A minibinder against a bacterial PIN domain protein

The starting design was a helical minibinder of 66 residues, which lay against a mostly helical surface of its target, a bacterial PIN domain-containing protein.

Target sequence: MTDNIINNIFLDSNLWIYLYAKNPPEKSQQVAEIIKNNYSSLLVSTQVLGELFHVLTRKKFTSKTDAITIISDIVNTFPVQAINTTEVIQALEINAKYNYSYWDSLIIATALLSECSIIYSEDMQHNQLIENKVRIINPFV

Starting binder sequence: SNSKFLSDEQLAIVYAEFEELFEIYKKHGRKLMKLMLRAFAARFNEDQQAEIEEMHAAYMARMIAQ

The binder's second helix made most of the contacts. Its Leu32, Leu35, Met36 and Ala39 packed against the target, while its Arg38 formed a salt bridge with target Asp73. From the first helix, Glu20 and Ile24 met target Lys36, and His28 rested on target Tyr39. All structures were computer models, so every outcome is a prediction rather than a measurement.

The first trial changed binder lysine 31, which hydrogen-bonded to the backbone of target Asn76, to glutamine. The variant ranked about the same, so the start remained the template, meaning the best design so far. Gln31 packed against Asn76, perhaps compensating for the lost bond.

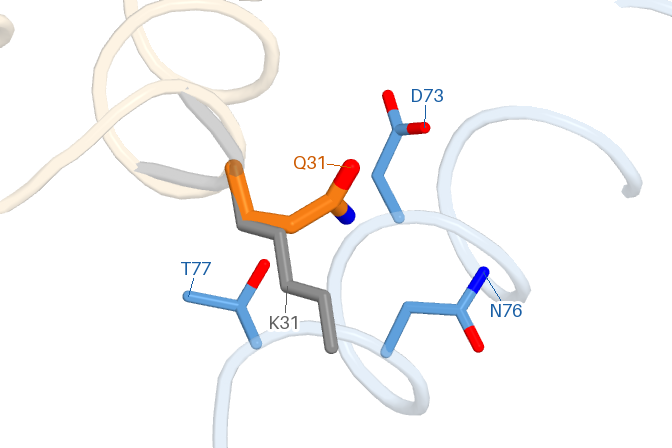
Lysine 31 to glutamine near target Asn76 and Thr77, with the old side chain gray, the new one orange and target residues blue. Dashes in these pictures mark polar contacts in a single prediction; the description keeps to bonds found in a majority of the models.

Trial 2 changed binder alanine 42, which lay against target Tyr20, to lysine. This design was predicted to bind more tightly and became the template. Lys42 formed a salt bridge with target Asp66, a pairing of opposite charges that may have helped in this particular setting.

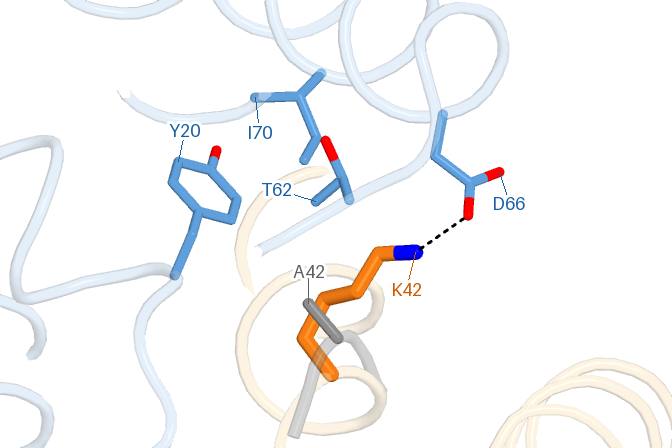
Alanine 42 to lysine, with target Tyr20 and Asp66.

Trial 3 combined two binder changes, lysine 31 to threonine and arginine 43 to tyrosine. The lysine had bonded to target Asn76, while the arginine only grazed target Lys22, Ser28 and Gln29. The pair ranked far worse. Thr31 made a backbone hydrogen bond with target Thr77, and Tyr43 leaned on Lys22, but neither change could be blamed alone.

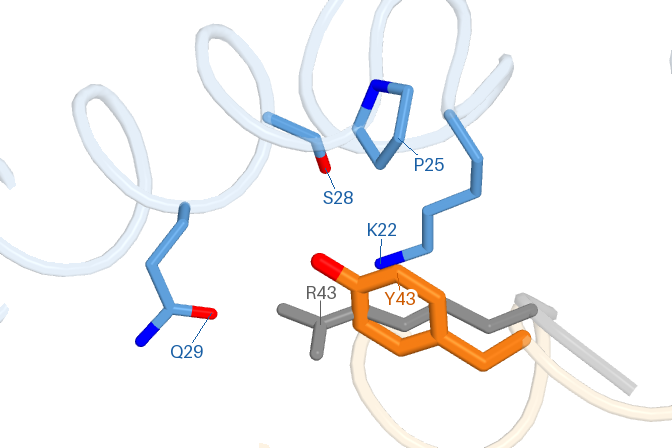
Arginine 43 to tyrosine, with target Lys22, Ser28 and Gln29.

Trial 4 changed binder lysine 34, in marginal contact with target Asp73, to arginine. Predicted binding was essentially unchanged, and the template stayed. Arg34 found no lasting partner on the target, suggesting that this position contributed little.

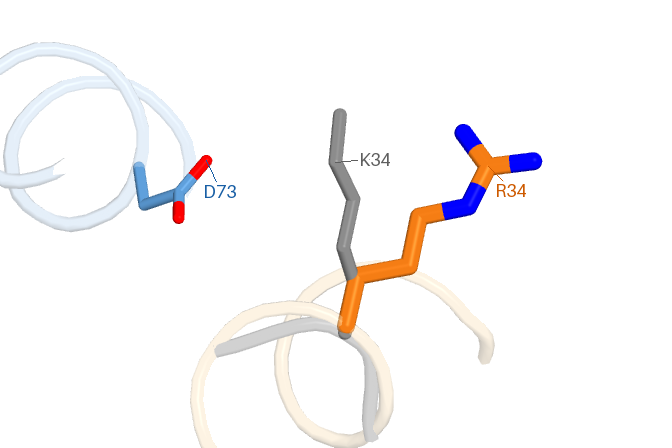
Lysine 34 to arginine, with target Asp73.

Trial 5 changed binder isoleucine 24 to valine and lysine 31 to asparagine. The old residues touched target Lys36 and the backbone of target Asn76, respectively. Together the changes were predicted to strengthen binding, and both were kept. Val24 still packed on Lys36, while Asn31 preserved the backbone bond and added contact with target Thr77. Binder Glu20 also no longer sat close to the like-charged target Glu33. Closer packing or less repulsion may have helped, but the credit could not be divided.

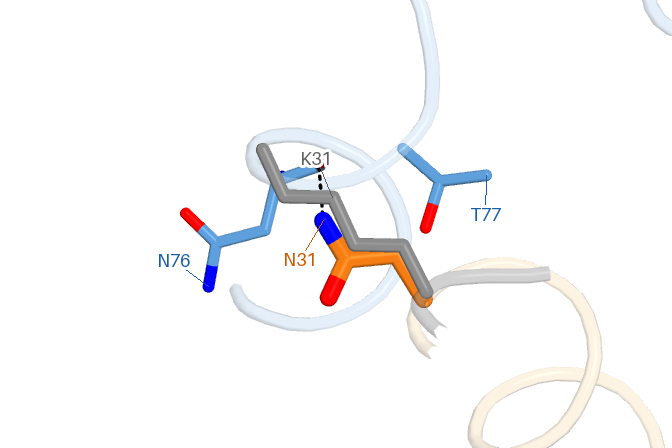
Lysine 31 to asparagine, with target Asn76 and Thr77.

Trial 6 changed binder arginine 38 to lysine. The arginine lay against target Thr69 and Asp73, forming a salt bridge with the latter. Despite keeping the charge, the variant was a far poorer predicted binder. Lys38 packed on target Ile70 instead, binder Lys34 took over the bridge, and binder Leu35 lost contact with Asp73. Arginine's broad guanidinium group probably offered a geometry that lysine could not reproduce.

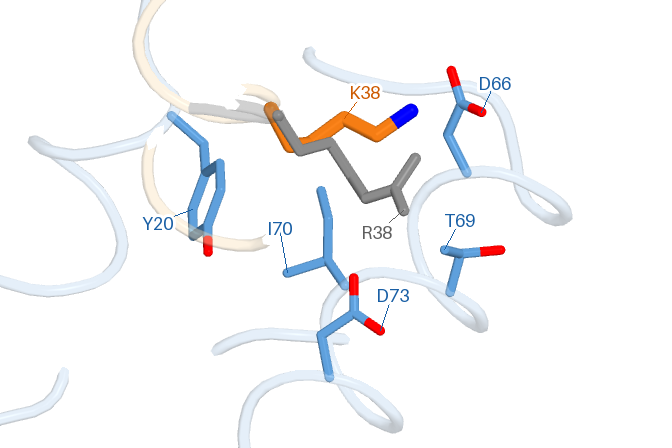
Arginine 38 to lysine, with target Thr69, Ile70 and Asp73.

Trial 7 changed glutamate 53 to tyrosine in the binder's third helix, at a position with no stable target contact. The ranking hardly moved, and the change was dropped. Tyr53 made no stable contact either, the likely reason it mattered so little.

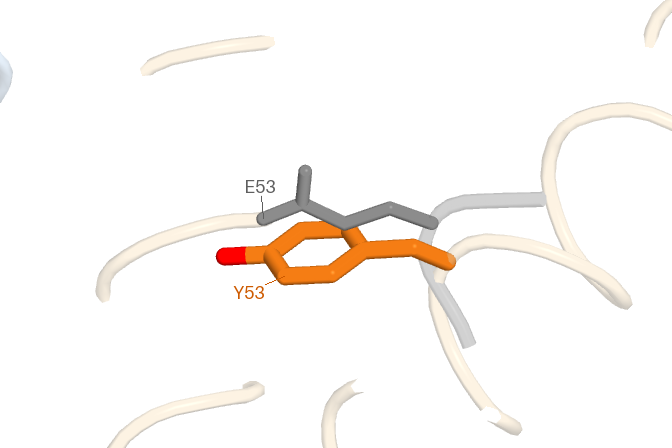
Glutamate 53 to tyrosine, with no target residue near enough to draw.

Trial 8 changed binder phenylalanine 44, a loop residue that just brushed target Lys22, to alanine. This was expected to hurt greatly. The variant could not be placed reliably on the target. So faint a contact did not explain the loss, although the ring may have supported the binder's own fold.

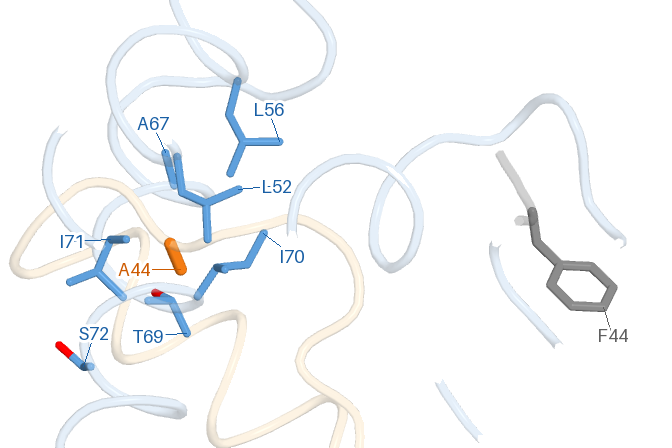
Phenylalanine 44 to alanine, laid onto the template's pose, with target residues including Thr69 and Ile70.

Trial 9 changed binder lysine 42, salt-bridged to target Asp66, to tyrosine. The result ranked level with the template and did not replace it. Tyr42 lay against target Tyr20, Asp66 and Ile70, apparently an even trade of charge pairing for packing.

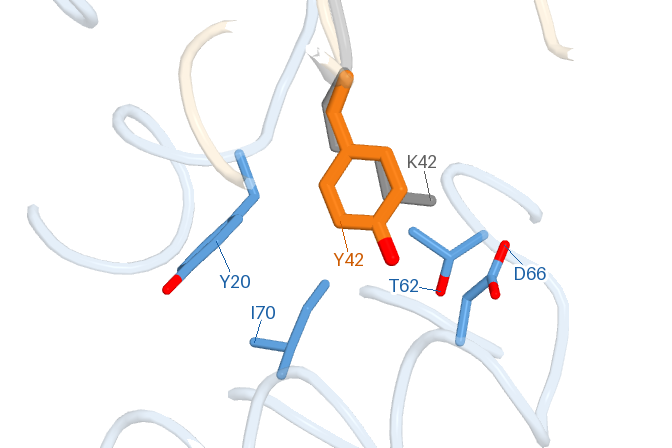
Lysine 42 to tyrosine, with target Tyr20, Asp66 and Ile70.

Trial 10 returned binder lysine 42, still paired with target Asp66, to alanine. Predicted binding was about the same, and lysine stayed. Ala42 again touched target Tyr20, while binder Arg38 shifted its packing from target Asp73 to Ile70. The advantage of lysine in trial 2 therefore seemed to depend on the rest of the design.

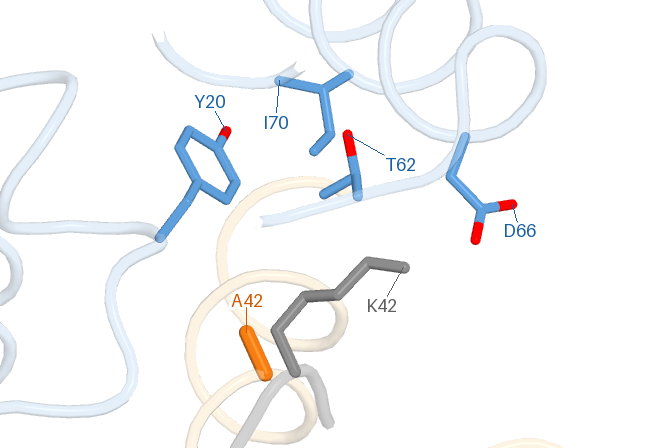
Lysine 42 to alanine, with target Tyr20, Asp66 and Ile70.

Trial 11 changed binder glutamate 20, which in this template scarcely reached target Lys36, to glutamine. The change was expected neither to help nor to hurt, and was not kept. Gln20 hydrogen-bonded to Lys36, so a neutral polar group appeared adequate here.

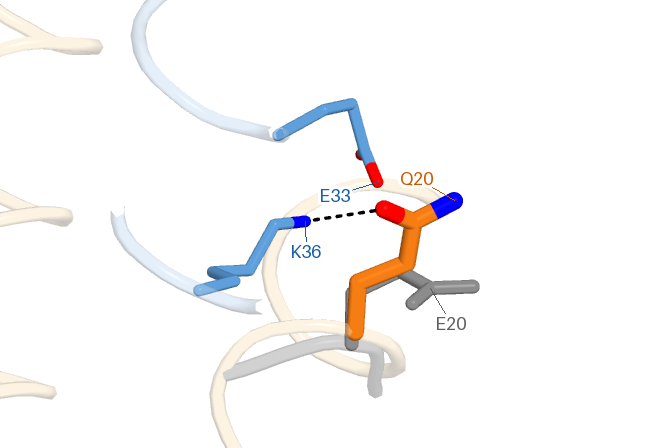
Glutamate 20 to glutamine, with target Glu33 and Lys36.

Trial 12 changed binder methionine 36, packed against target Ala32, Ile35 and Lys36, to leucine. The variant ranked better and became the template. Leu36 kept the contacts with Ala32 and Lys36, though not Ile35. Elsewhere, binder Arg43 gained a hydrogen bond to target Ser28, and binder Glu20 again approached target Glu33. The less flexible leucine may have seated the helix more favorably.

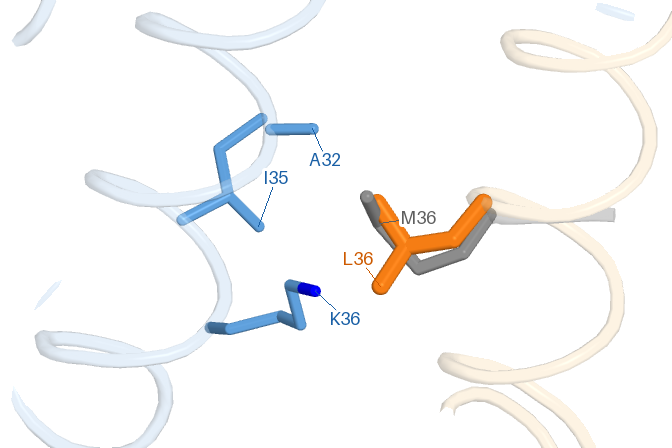
Methionine 36 to leucine, with target Ala32, Ile35 and Lys36.

Trial 13 changed binder glutamate 20 to lysine. The glutamate now sat near target Glu33 and formed a salt bridge with target Lys36. Reversing the charge was predicted to weaken binding. Lys20 held no steady target contact, although binder Lys42 gained packing on target Asp66. Losing the partnership with Lys36 probably outweighed any relief from Glu33.

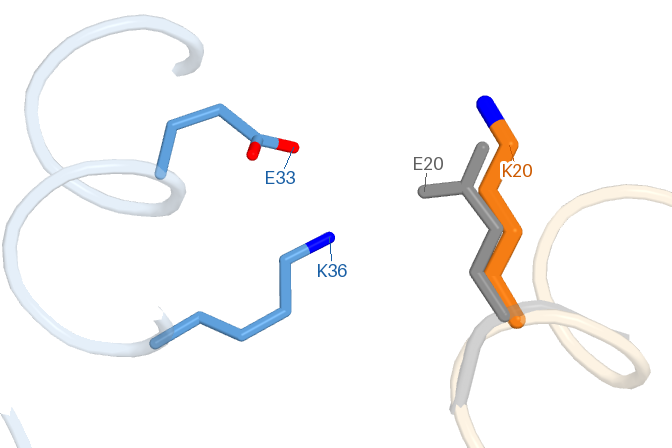
Glutamate 20 to lysine, with target Glu33 and Lys36.

Trial 14 changed binder arginine 43 to histidine. The arginine packed on target Ser28 and Gln29 and hydrogen-bonded to the serine. The two designs ranked alike, so the template stood. His43 kept a bond to Ser28, added one to the backbone of target Ala21 and touched target Lys22, seemingly an equivalent set of contacts.

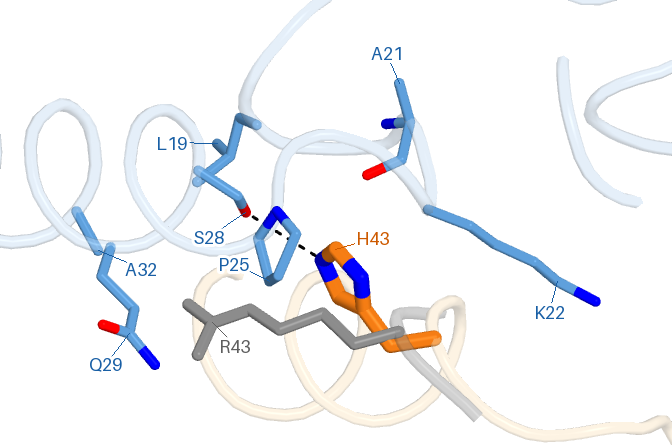
Arginine 43 to histidine, with target Ala21, Lys22 and Ser28.

Trial 15 changed binder valine 24 to tryptophan and leucine 32 to tyrosine. The valine rested on target Lys36, and the leucine on target Tyr39 and Thr77. This variant was predicted to bind far more weakly, and its bound arrangement was uncertain. The larger rings may have crowded the interface, but neither was tested alone.

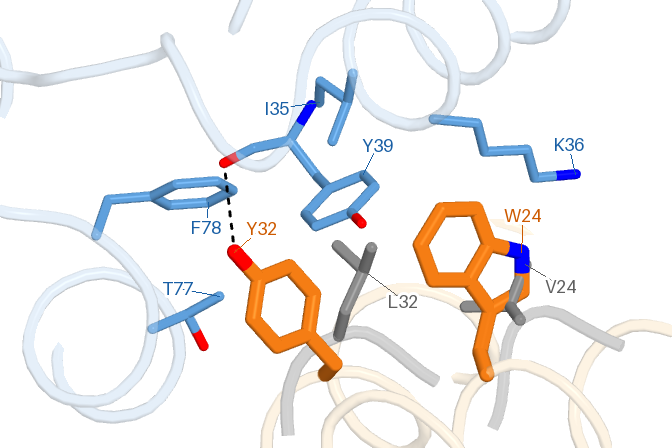
Valine 24 to tryptophan and leucine 32 to tyrosine, with target Lys36, Tyr39 and Thr77.

Trial 16 changed binder leucine 36, which touched target Ala32 and Lys36, to glutamate. It ranked far worse, with no trustworthy model of the complex. A charge was probably costly to bury where nonpolar methionine and leucine had both fitted.

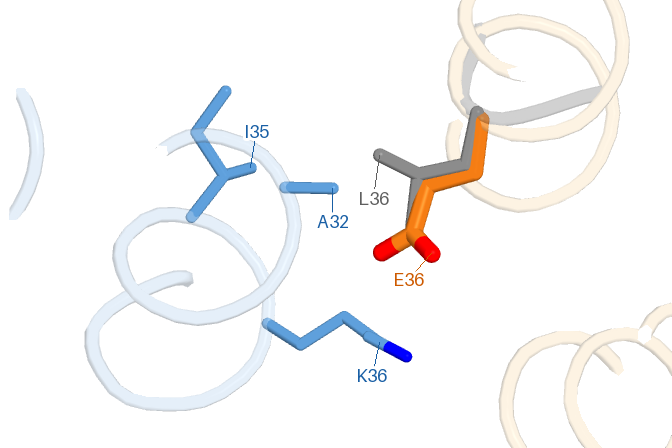
Leucine 36 to glutamate, laid onto the template's pose, with target Ala32, Ile35 and Lys36.

Trial 17 changed binder leucine 35, nestled among target Asp73, Ile74, Thr77 and Phe78, to tyrosine. The result was a poorer predicted binder. Tyr35 kept those neighbors, reached target Leu19 and hydrogen-bonded to target Tyr20, and binder His28 and Lys42 also gained contacts. However, binder Asn31 lost its bond to target Asn76, while binder Leu32 and Leu36 parted from target Thr77 and Ala32, respectively. The ring likely won its contacts by displacing the surrounding helix.

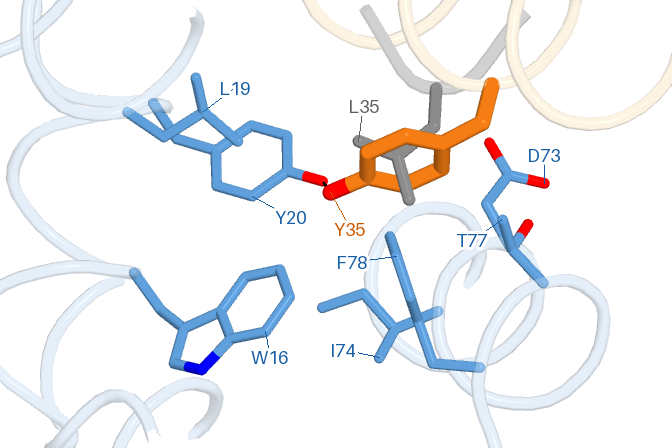
Leucine 35 to tyrosine, with target Leu19, Tyr20, Ile74 and Phe78.

The best design overall was the template from trial 12, which ranked far better than the start and had a confidently predicted interface. It carried isoleucine 24 to valine, lysine 31 to asparagine, methionine 36 to leucine and alanine 42 to lysine.

Final binder sequence: SNSKFLSDEQLAIVYAEFEELFEVYKKHGRNLMKLLLRAFAKRFNEDQQAEIEEMHAAYMARMIAQ

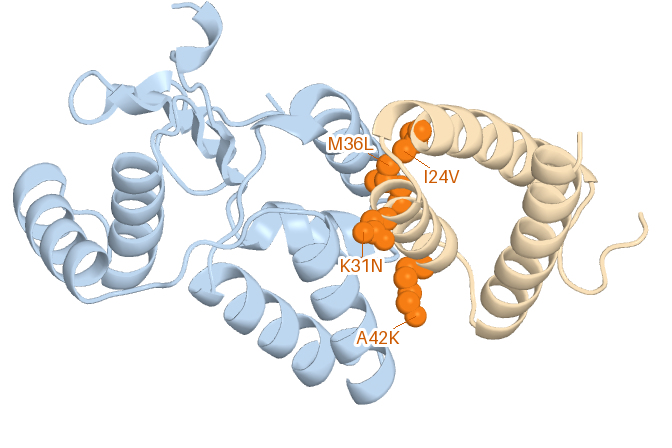
The final complex, with the target pale blue, the binder pale orange and side chains that differ from the start as orange spheres.

For this target, the predictions favored a second helix with modestly sized nonpolar side chains: Leu32 on target Tyr39 and Thr77, Leu35 on target Ile74 and Phe78, and Leu36 on target Ala32 and Lys36. They also favored arginine at binder position 38 to pair with target Asp73, and binder Val24 and Asn31 taken together. Binder position 20 suited glutamate or glutamine facing target Lys36, position 43 suited arginine or histidine bonding to target Ser28, and position 42 tolerated lysine, tyrosine or alanine. The binder changes to avoid were lysine at 20 or 38, tyrosine at 35, glutamate at 36, large rings at 24 and 32 together, threonine at 31 combined with tyrosine at 43, and trimming Phe44 to alanine.